# Fitting a Minibinder to a CpXC Domain Protein

The target is a CpXC domain-containing protein from Capnocytophaga. The site of interest spans a short helix, neighbouring strands and the loop leading into them.

Target sequence: MKELTCPNCNRTFLPETLSDYDFNFLKEAIGKQMQFMFLHCPHCTAMFDFNPMQWISPSALSQSKENHTSKPKSVRSLLGNKEVKSLSPKYRNYLKAQKETVCFPVFSEEAPFVLYSLEELCKEITIDKHRCTIITQLKAYAATLQEVGYEEGSFSLERLSQSLSIGYENERLLFVDSQDNSSLYIFEIEDGDILKTDYTLTDLIR

Starting minibinder, 70 residues: SVEFLFRLPDQARFMKRQVKYLARRHGIENVRVRKEGGFLIIDMSEEAARNPHMQFIVRVIRERLAEING

The two are predicted to dock like this:
């Protein structure tokens, strides 16, 4: 089956890596000739719109005047990113080695967290009206929570806005906070809840 | 409450089902979706309307349906 490309992180993936719901819906949408639908990227969790008819028959729309030629940046350039440089030296060495996906079962071995690659961390995305990178996406969520008058818990929105997202599972983001010696936290996109886990960044990359 | 009304062409026929799923997946409560007379109707609380995922969903639906309906 043809690969899909996430417009937010630019990673390609096979349709079989979508969630069961998204994959089954995609199959139905193709059969019913839908011209747009929503998908969630299996890598960056971003929700995006997608035209399944254009995807299966691209020759009918072969002339696009806009050319989005994103060349991969070098490892050296990506490691120069300000937020990446604030990660621990051990974690930066892990990112430089670009090992395969790490699965970390915080709640369930059936739904482990996936760690972003170095290229993914540096990708620019838009969440609502807020432009950010994947590593800084909590800035956008914190801004949205502040705009809607979210009541802060012990973990303030200002602290959240400066936190670094390093992984995801479904509707949850795994993040580190620079004030807390690399402890791992989970942000639940659906309700803004923050959970401090019993794990550290070092536990992810032994 | 906030209500959105869109003419729903056959090229987007499953959008009611997908909007219900997206609201549930993102934990957005008090979202009601129905189809009447060829229209998609999305009715929600003001809290749901401020949710950033819901705002994205509504914006994309508006833009894509405008393109399809011409």
């Amino acid at each position: 089956m043809k690969e899909l490309t996430c417009p937010n992180c630019n990673r390609t993936f096979l349709p079989e890596t979508l969630s069961d719901y998204d994959f089954n819906f995609l199959k139905e949408a193709i059969g019913k000739q839908m011209q747009f639908m929503f998908l969630h990227c299996p890598h960056c969790t971003a929700m995006f719109d997608f035209n399944p008819m254009q995807w299966i028959s691209p020759s009918a729309l072969s002339q696009s005047k806009e050319n989005h030629t994103s060349k991969p940046k070098s490892v050296r350039s990506l490691l120069g990113n300000k937020e990446v440089k604030s990660l621990s030296p051990k974690y930066r060495n892990y990112l430089k080695a670009q090992k395969e996906t790490v699965c970390f079962p915080v709640f369930s071995e059936e739904a482990p967290f996936v760690l972003y690659s170095l290229e993914e961390l540096c990708k620019e995305i838009t969440i609502d009206k807020h432009r950010c990178t994947i590593i800084t996406q909590l800035k956008a969520y914190a801004a949205t929570l502040q705009e809607v008058g979210y009541e802060e818990g012990s973990f303030s929105l200002e602290r959240l806005s400066q936190s670094l997202s390093i992984g995801y599972e479904n509707e949850r983001l795994l993040f580190v906070d620079s004030q807390d010696n690399s402890s791992l936290y989970i942000f639940e996109i659906e309700d803004g809840d923050i959970l401090k886990t019993d794990y550290t960044l070092t536990d992810l990359i032994r | 409450s906030v209500e959105f009304l869109f003419r729903l062409p056959d090229q987007a026929r499953f959008m009611k089902r997908q909007v219900k799923y997206l609201a549930r997946r993102h934990g957005i409560e008090n979202v009601r979706v129905r189809k009447e007379g060829g229209f998609l109707i999305i009715d929600m609380s003001e809290e749901a309307a401020r949710n950033p995922h819901m705002q994205f969903i509504v914006r994309v639906i508006r833009e894509r349906l405008a393109e399809i309906n011409g």

The site offers nonpolar side chains, including Phe25, Phe36, Phe38 and Met47, alongside charged ones such as Glu28 and Asp49. The binder meets them with its first and third helices. All structures and outcomes here are computed rather than measured, and real binding may differ.

Each variant is made from the baseline, the best design so far, and compared with it. Edits always refer to binder residues.

## The two helices facing the site

True or false: would the F14N variant outperform the starting baseline? False, it is predicted to bind less well.

Phe14, in the binder's first helix, rests against the target's Phe25, Glu28, Lys32 and Met34. Asparagine trades all that for a hydrogen bond to target Gln35, and the binder adopts a different pose. A small amide probably cannot replace the broad surface of a ring.

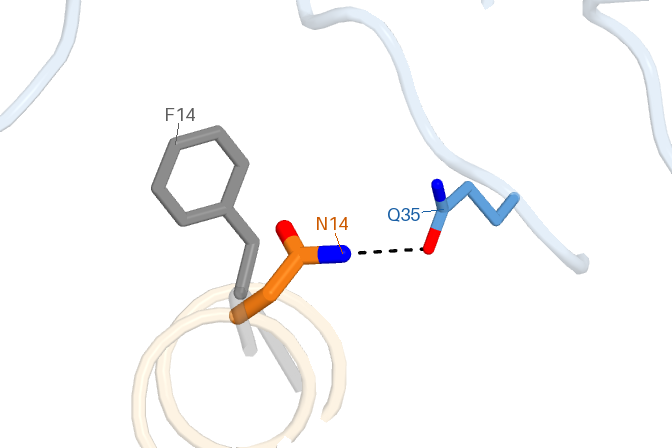
F14N near target Gln35, with the old side chain in gray, the new one in orange and the target's residues in blue. Throughout, dashed lines are the polar contacts of just the one model drawn; some don't hold up in repeat predictions, and the text doesn't count them.

If the baseline acquired Q18N and F56M, which way would binding move? Sharply downward, the prediction says.

Binder Gln18 lies against the target's Phe25, Met37 and Phe38 and hydrogen-bonds to the Phe38 backbone. Binder Phe56, in the third helix, covers target Phe38, Met47 and Phe48. The variant cannot be placed reliably. A shorter amide may fall short of the backbone and methionine may cover less surface, but the two effects cannot be separated.

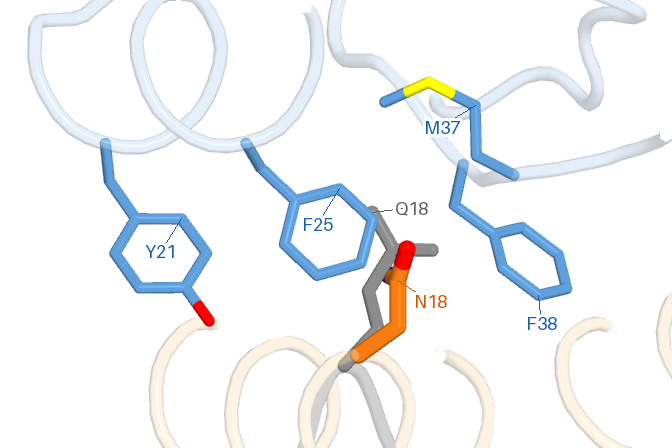
Q18N laid onto the baseline pose, with target Tyr21, Phe25, Met37 and Phe38.

What is your verdict on R25N with F56L: a help, a hindrance or neither? A hindrance to predicted binding.

Binder Asn25 keeps arginine's hydrogen bond to target His40 but no longer lies against it. Binder Leu56 reaches target Met47 while losing Phe38 and Phe48. Both edits shrink the packing surface, and new salt bridges from the first helix to target Asp191 and Asp193 apparently do not compensate.

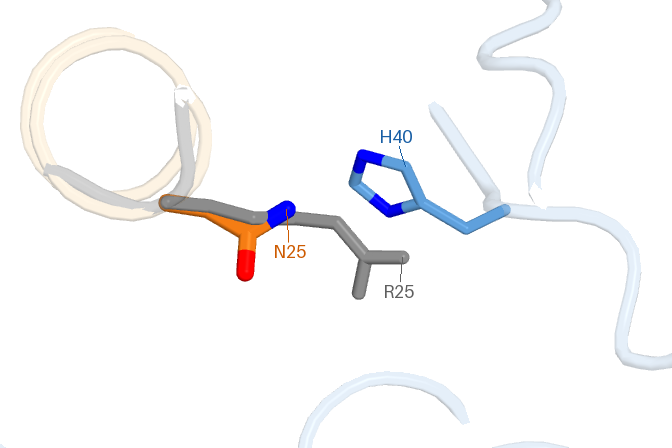
R25N beside target His40.

With Q18K and Q55E, would you call the result a stronger or weaker binder? Much weaker, as modelled.

No dependable pose emerges. Binder Gln55 has no lasting contact with the target, so suspicion falls on position 18, where lysine would bring a charge among the target's Phe25, Met37 and Phe38. Burying an unpaired charge is costly, though Q55E may also contribute.

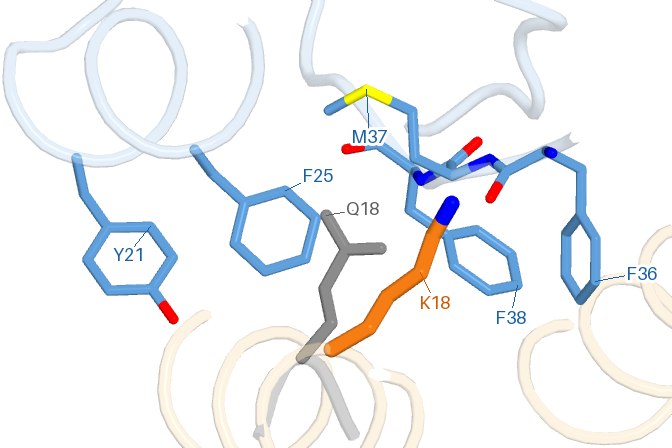
Q18K laid onto the baseline pose, with target Tyr21, Phe25, Phe36, Met37 and Phe38.

True or false: would Q11I with L22D beat the baseline? False, it is expected to fall far behind.

Binder Gln11 pairs backbone to backbone with target Gln35, and binder Leu22 sits on target Phe38 and Met47. The variant has no trustworthy placement. Isoleucine could in principle keep a backbone bond, so the likelier culprit is aspartate, whose charge would face a greasy patch.

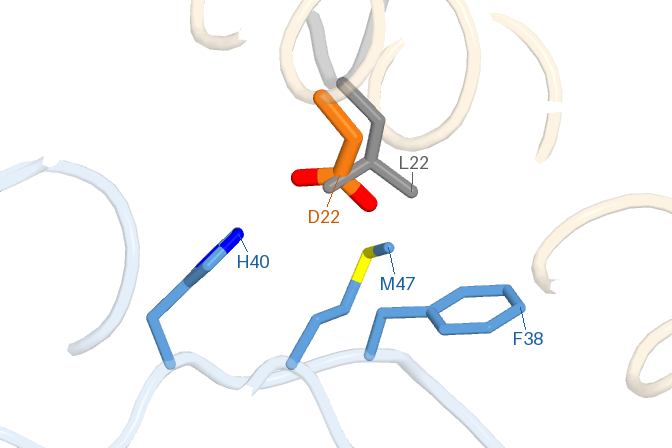
L22D laid onto the baseline pose, with target Phe38, His40 and Met47.

## Around the target's Met47 and Asp49

Suppose the baseline takes on R64K: where does binding go? Probably nowhere, since the prediction stays about level.

Like arginine, binder Lys64 leans on target Phe36 and forms a salt bridge with Asp49. A long hydrocarbon stem with a positive tip seems to be enough. Binder Lys16 also gains a salt bridge to target Asp191, without evident benefit, and the baseline keeps Arg64.

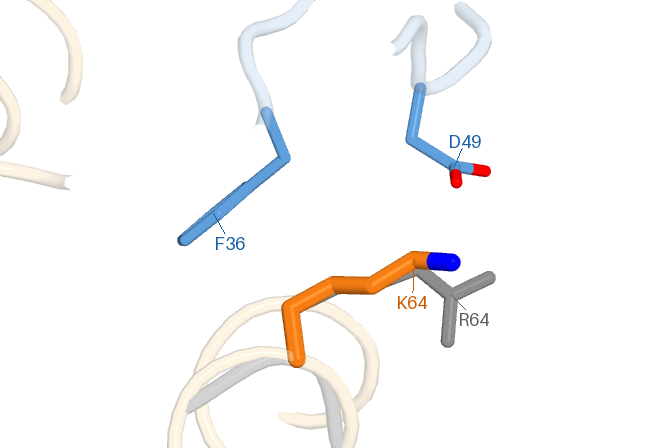
R64K with target Phe36 and Asp49.

Would you judge H53R a help, a hindrance or neither? A severe hindrance, by the computation.

Binder His53, in the third helix, touches target Met47, and with arginine there the complex has no reliable arrangement. A long, charged chain may fit poorly where a compact ring sits, but that contact alone does not explain so large a drop.

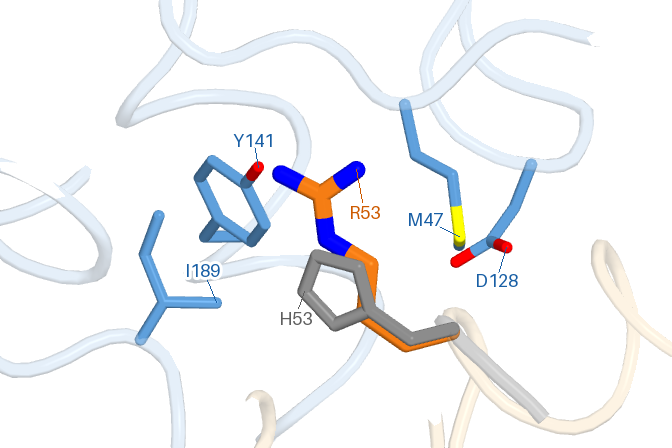
H53R laid onto the baseline pose, with target Met47, Asp128, Tyr141 and Ile189.

Would A12F with H26K make a stronger or weaker binder? A weaker one is predicted.

Binder Ala12 touches target Phe36, while binder His26 hydrogen-bonds to target His40 and rests on Met47. The variant's pose is too uncertain to read. Phenylalanine might crowd a space suited to alanine, or lysine might fail to reproduce histidine's double role.

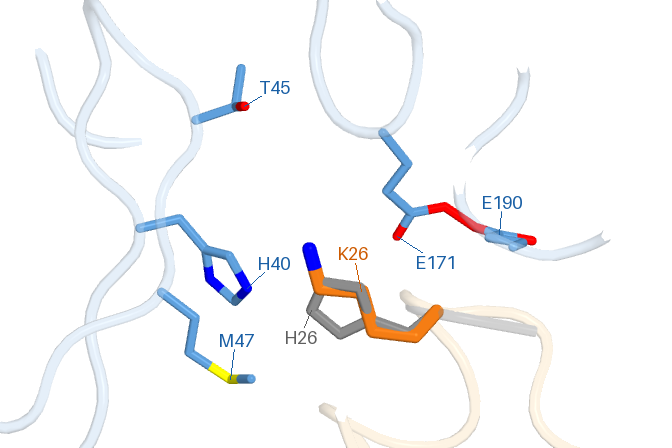
H26K laid onto the baseline pose, with target His40, Thr45, Met47, Glu171 and Glu190.

## The aromatic patch and the binder's second strand

True or false: would Q18Y with K35I outperform the baseline, still the starting design? True, it is predicted to bind better.

Binder Tyr18 keeps glutamine's contacts with target Phe25, Met37 and Phe38, including the backbone hydrogen bond. Ile35, on the binder's second strand, only grazes target Glu110. The pose shifts: binder Phe6 meets target Phe36 as binder Ala12 leaves it, and binder Gln11 moves from target Gln35 to the backbones of Lys32 and Gln33. Either edit could be responsible, and both enter the baseline.

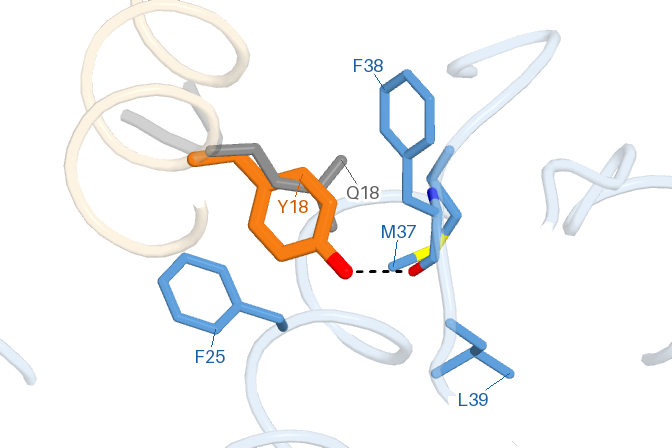
Q18Y with target Phe25, Met37, Phe38 and Leu39.

If this new baseline acquired L22I, which direction would binding take? Downward, according to the model.

Binder Leu22 presses on target Phe38, whereas isoleucine merely brushes His40 and Met47. Binder Phe14 also loses target Lys32, and binder His26 loses target Met47. The two side chains are equal in size and both nonpolar, so shape probably matters: isoleucine branches closer to the backbone.

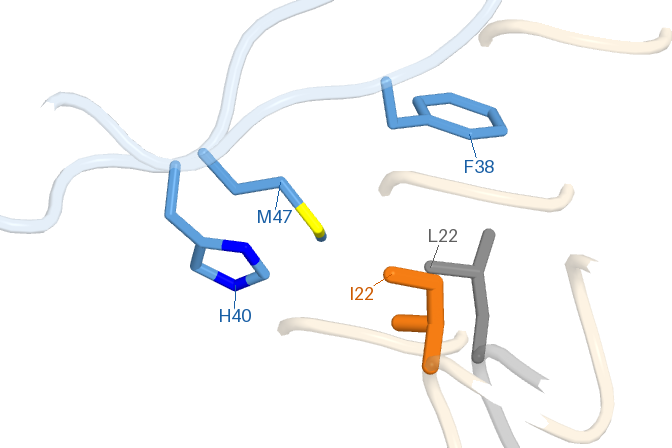
L22I with target Phe38, His40 and Met47.

How would you rate I35V with L65F: help, hindrance or neither? The computed answer is a hindrance.

Binder Val35 loses the faint touch on target Glu110, and binder Phe65 loses leucine's equally faint one on target Phe36. Binder Met15 does gain target Met34. Such small changes explain little, though they show that a larger side chain need not make more contact.

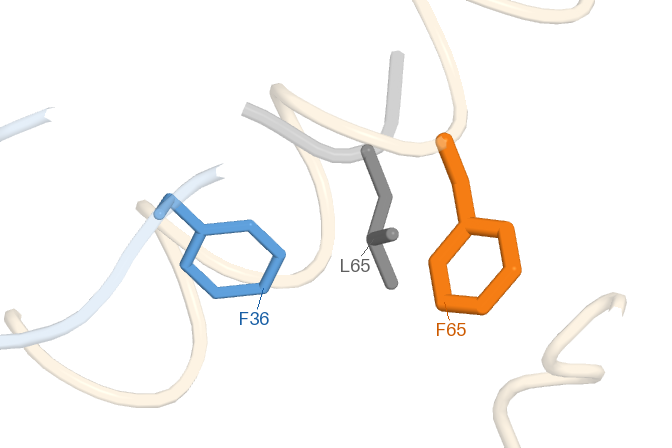
L65F near target Phe36.

If Y18L were made, would the binder be stronger or weaker? Stronger, in the prediction.

Binder Leu18 still meets target Phe25, Met37 and Phe38 but gives up the backbone hydrogen bond, which therefore appears dispensable here. Binder Phe14, Arg17 and Leu22 gain contacts with target Met37, Phe25 and Met47 respectively, while polar links to target Glu169 and Asn170 disappear. The smaller side chain may let the helix settle more snugly. Leu18 is carried forward.

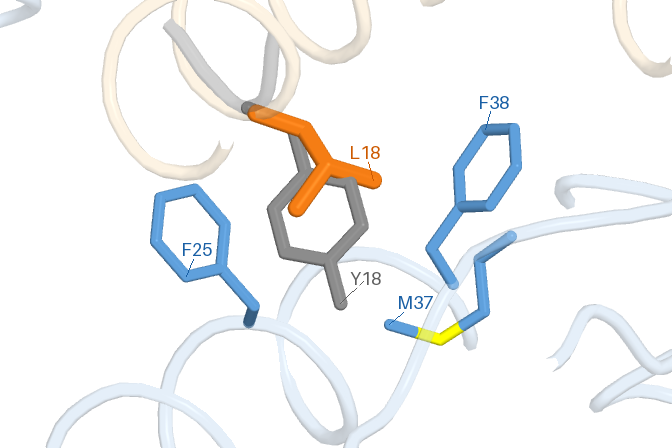
Y18L with target Phe25, Met37 and Phe38.

## The third helix and the surrounding contacts

True or false: would Q11I with I57K improve on this baseline? False, its expected binding is far poorer.

Binder Gln11 now hydrogen-bonds to the backbones of target Lys32 and Gln33 and touches Met34, while binder Ile57 sits against target Phe38 and Met47. The variant finds no convincing pose. Lysine on that nonpolar patch is a plausible cause, but both variants containing Q11I fare badly, so that edit cannot be cleared.

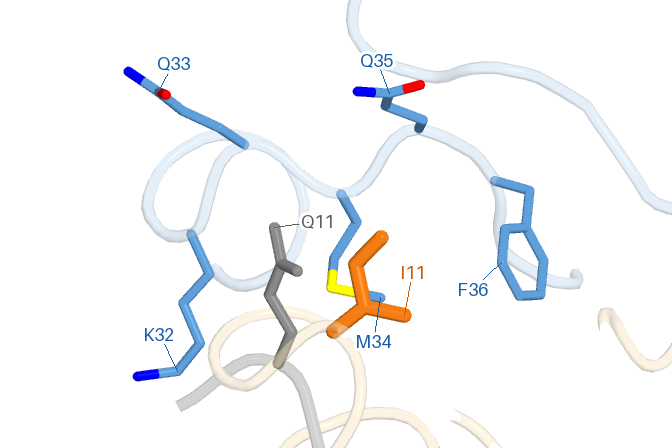
Q11I laid onto the baseline pose, with the target loop from Lys32 to Phe36.

Imagine the baseline with E36R: which way does binding move? It is predicted to stay roughly flat.

Binder Glu36 has no consistent partner, and arginine only skims the target's Glu110 and Glu169. The pose shifts and binder Lys16 gains a hydrogen bond to target Asn170. A positive charge suits these acidic neighbours, but no salt bridge forms with them. The baseline is unchanged.

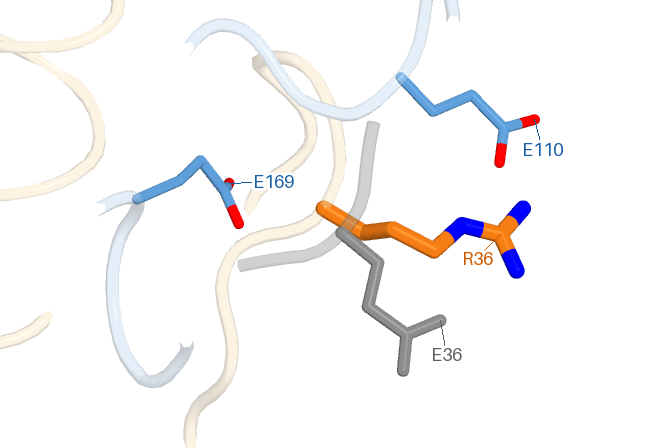
E36R near target Glu110 and Glu169.

And your verdict on I57M with R64P: help, hindrance or neither? A large hindrance, as predicted.

Binder Met57 keeps target Phe38 but loses Met47. Binder Pro64 still touches target Phe36 but forfeits the salt bridge to Asp49, and binder Phe6 and Leu65 both come away from that same ring. Proline lacks a backbone amide hydrogen and may distort the third helix, although its share of the loss is unknown.

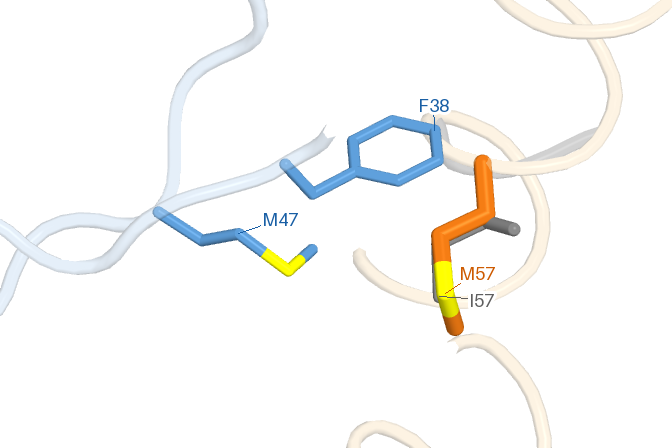
I57M with target Phe38 and Met47.

Would L18Q, E36R and N51D together give a stronger or weaker binder? Stronger, the model predicts.

Binder Gln18 restores the hydrogen bond to the target's Phe38 backbone, keeping Phe25 and Phe38 but losing Met37. The pose shifts, and binder Arg36 now forms a salt bridge with target Glu110. Asp51, in a binder loop, has no stable partner. Binder Asp10 and Met15 gain contacts, while binder Tyr21 and His26 give some up. Since E36R alone only ties, the gain seems to need one or both companions. All three edits are kept.

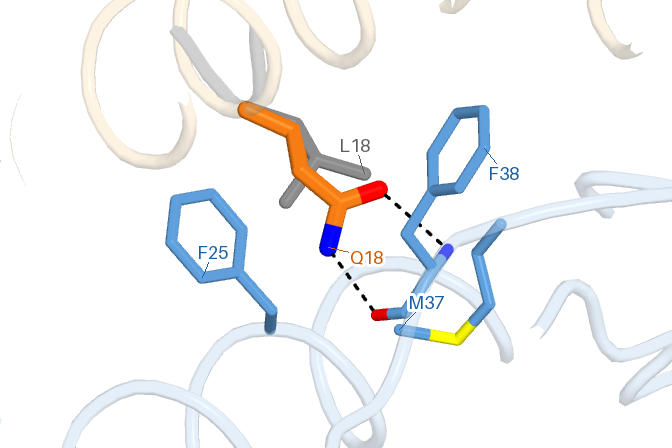
L18Q with target Phe25, Met37 and Phe38.

## The interface as a whole

That variant is the best of the series and is predicted to bind far better than the start. With glutamine back at position 18, it differs only by K35I, E36R and N51D, all outside the two contacting helices.

Final sequence: SVEFLFRLPDQARFMKRQVKYLARRHGIENVRVRIRGGFLIIDMSEEAARDPHMQFIVRVIRERLAEING

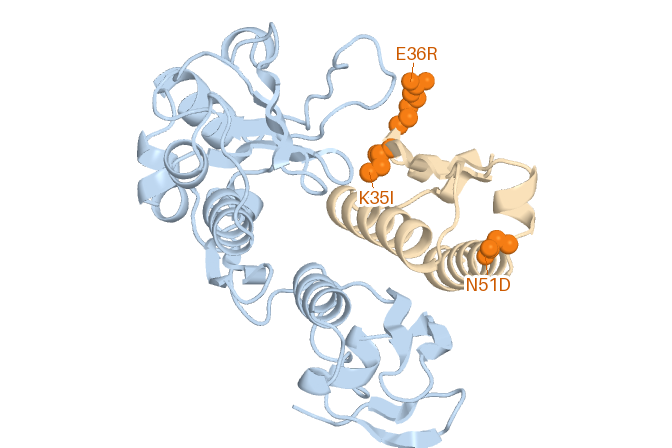
The final complex, with the target in pale blue, the binder in pale orange and the side chains that differ from the start as orange spheres.

So what does this target want? On the binder's first helix, the predictions favor a ring at position 14 against target Phe25 and Met34, and leucine at 22 against target Phe38 and Met47. Position 18 accepts glutamine, tyrosine or leucine, all uncharged and able to reach target Phe25 and Phe38, with leucine ahead of tyrosine in direct comparison. Binder Arg25 and His26 supply hydrogen bonds to target His40.

On the third helix, they favor keeping His53, the nonpolar Phe56 and Ile57, and either arginine or lysine at 64 opposite target Asp49. At the rim, the favored design combines Ile35 and Asp51 with an Arg36 that reaches target Glu110.

The predictions argue against asparagine at binder position 14, isoleucine at 22 and arginine at 53. Less certainly, because these edits come in pairs, they also disfavor charges at 18, 22 or 57, asparagine at 18, smaller side chains at 56 and proline at 64. Overall, they favor a well-fitted, uncharged core over the target's aromatic patch, with salt bridges kept to its edges.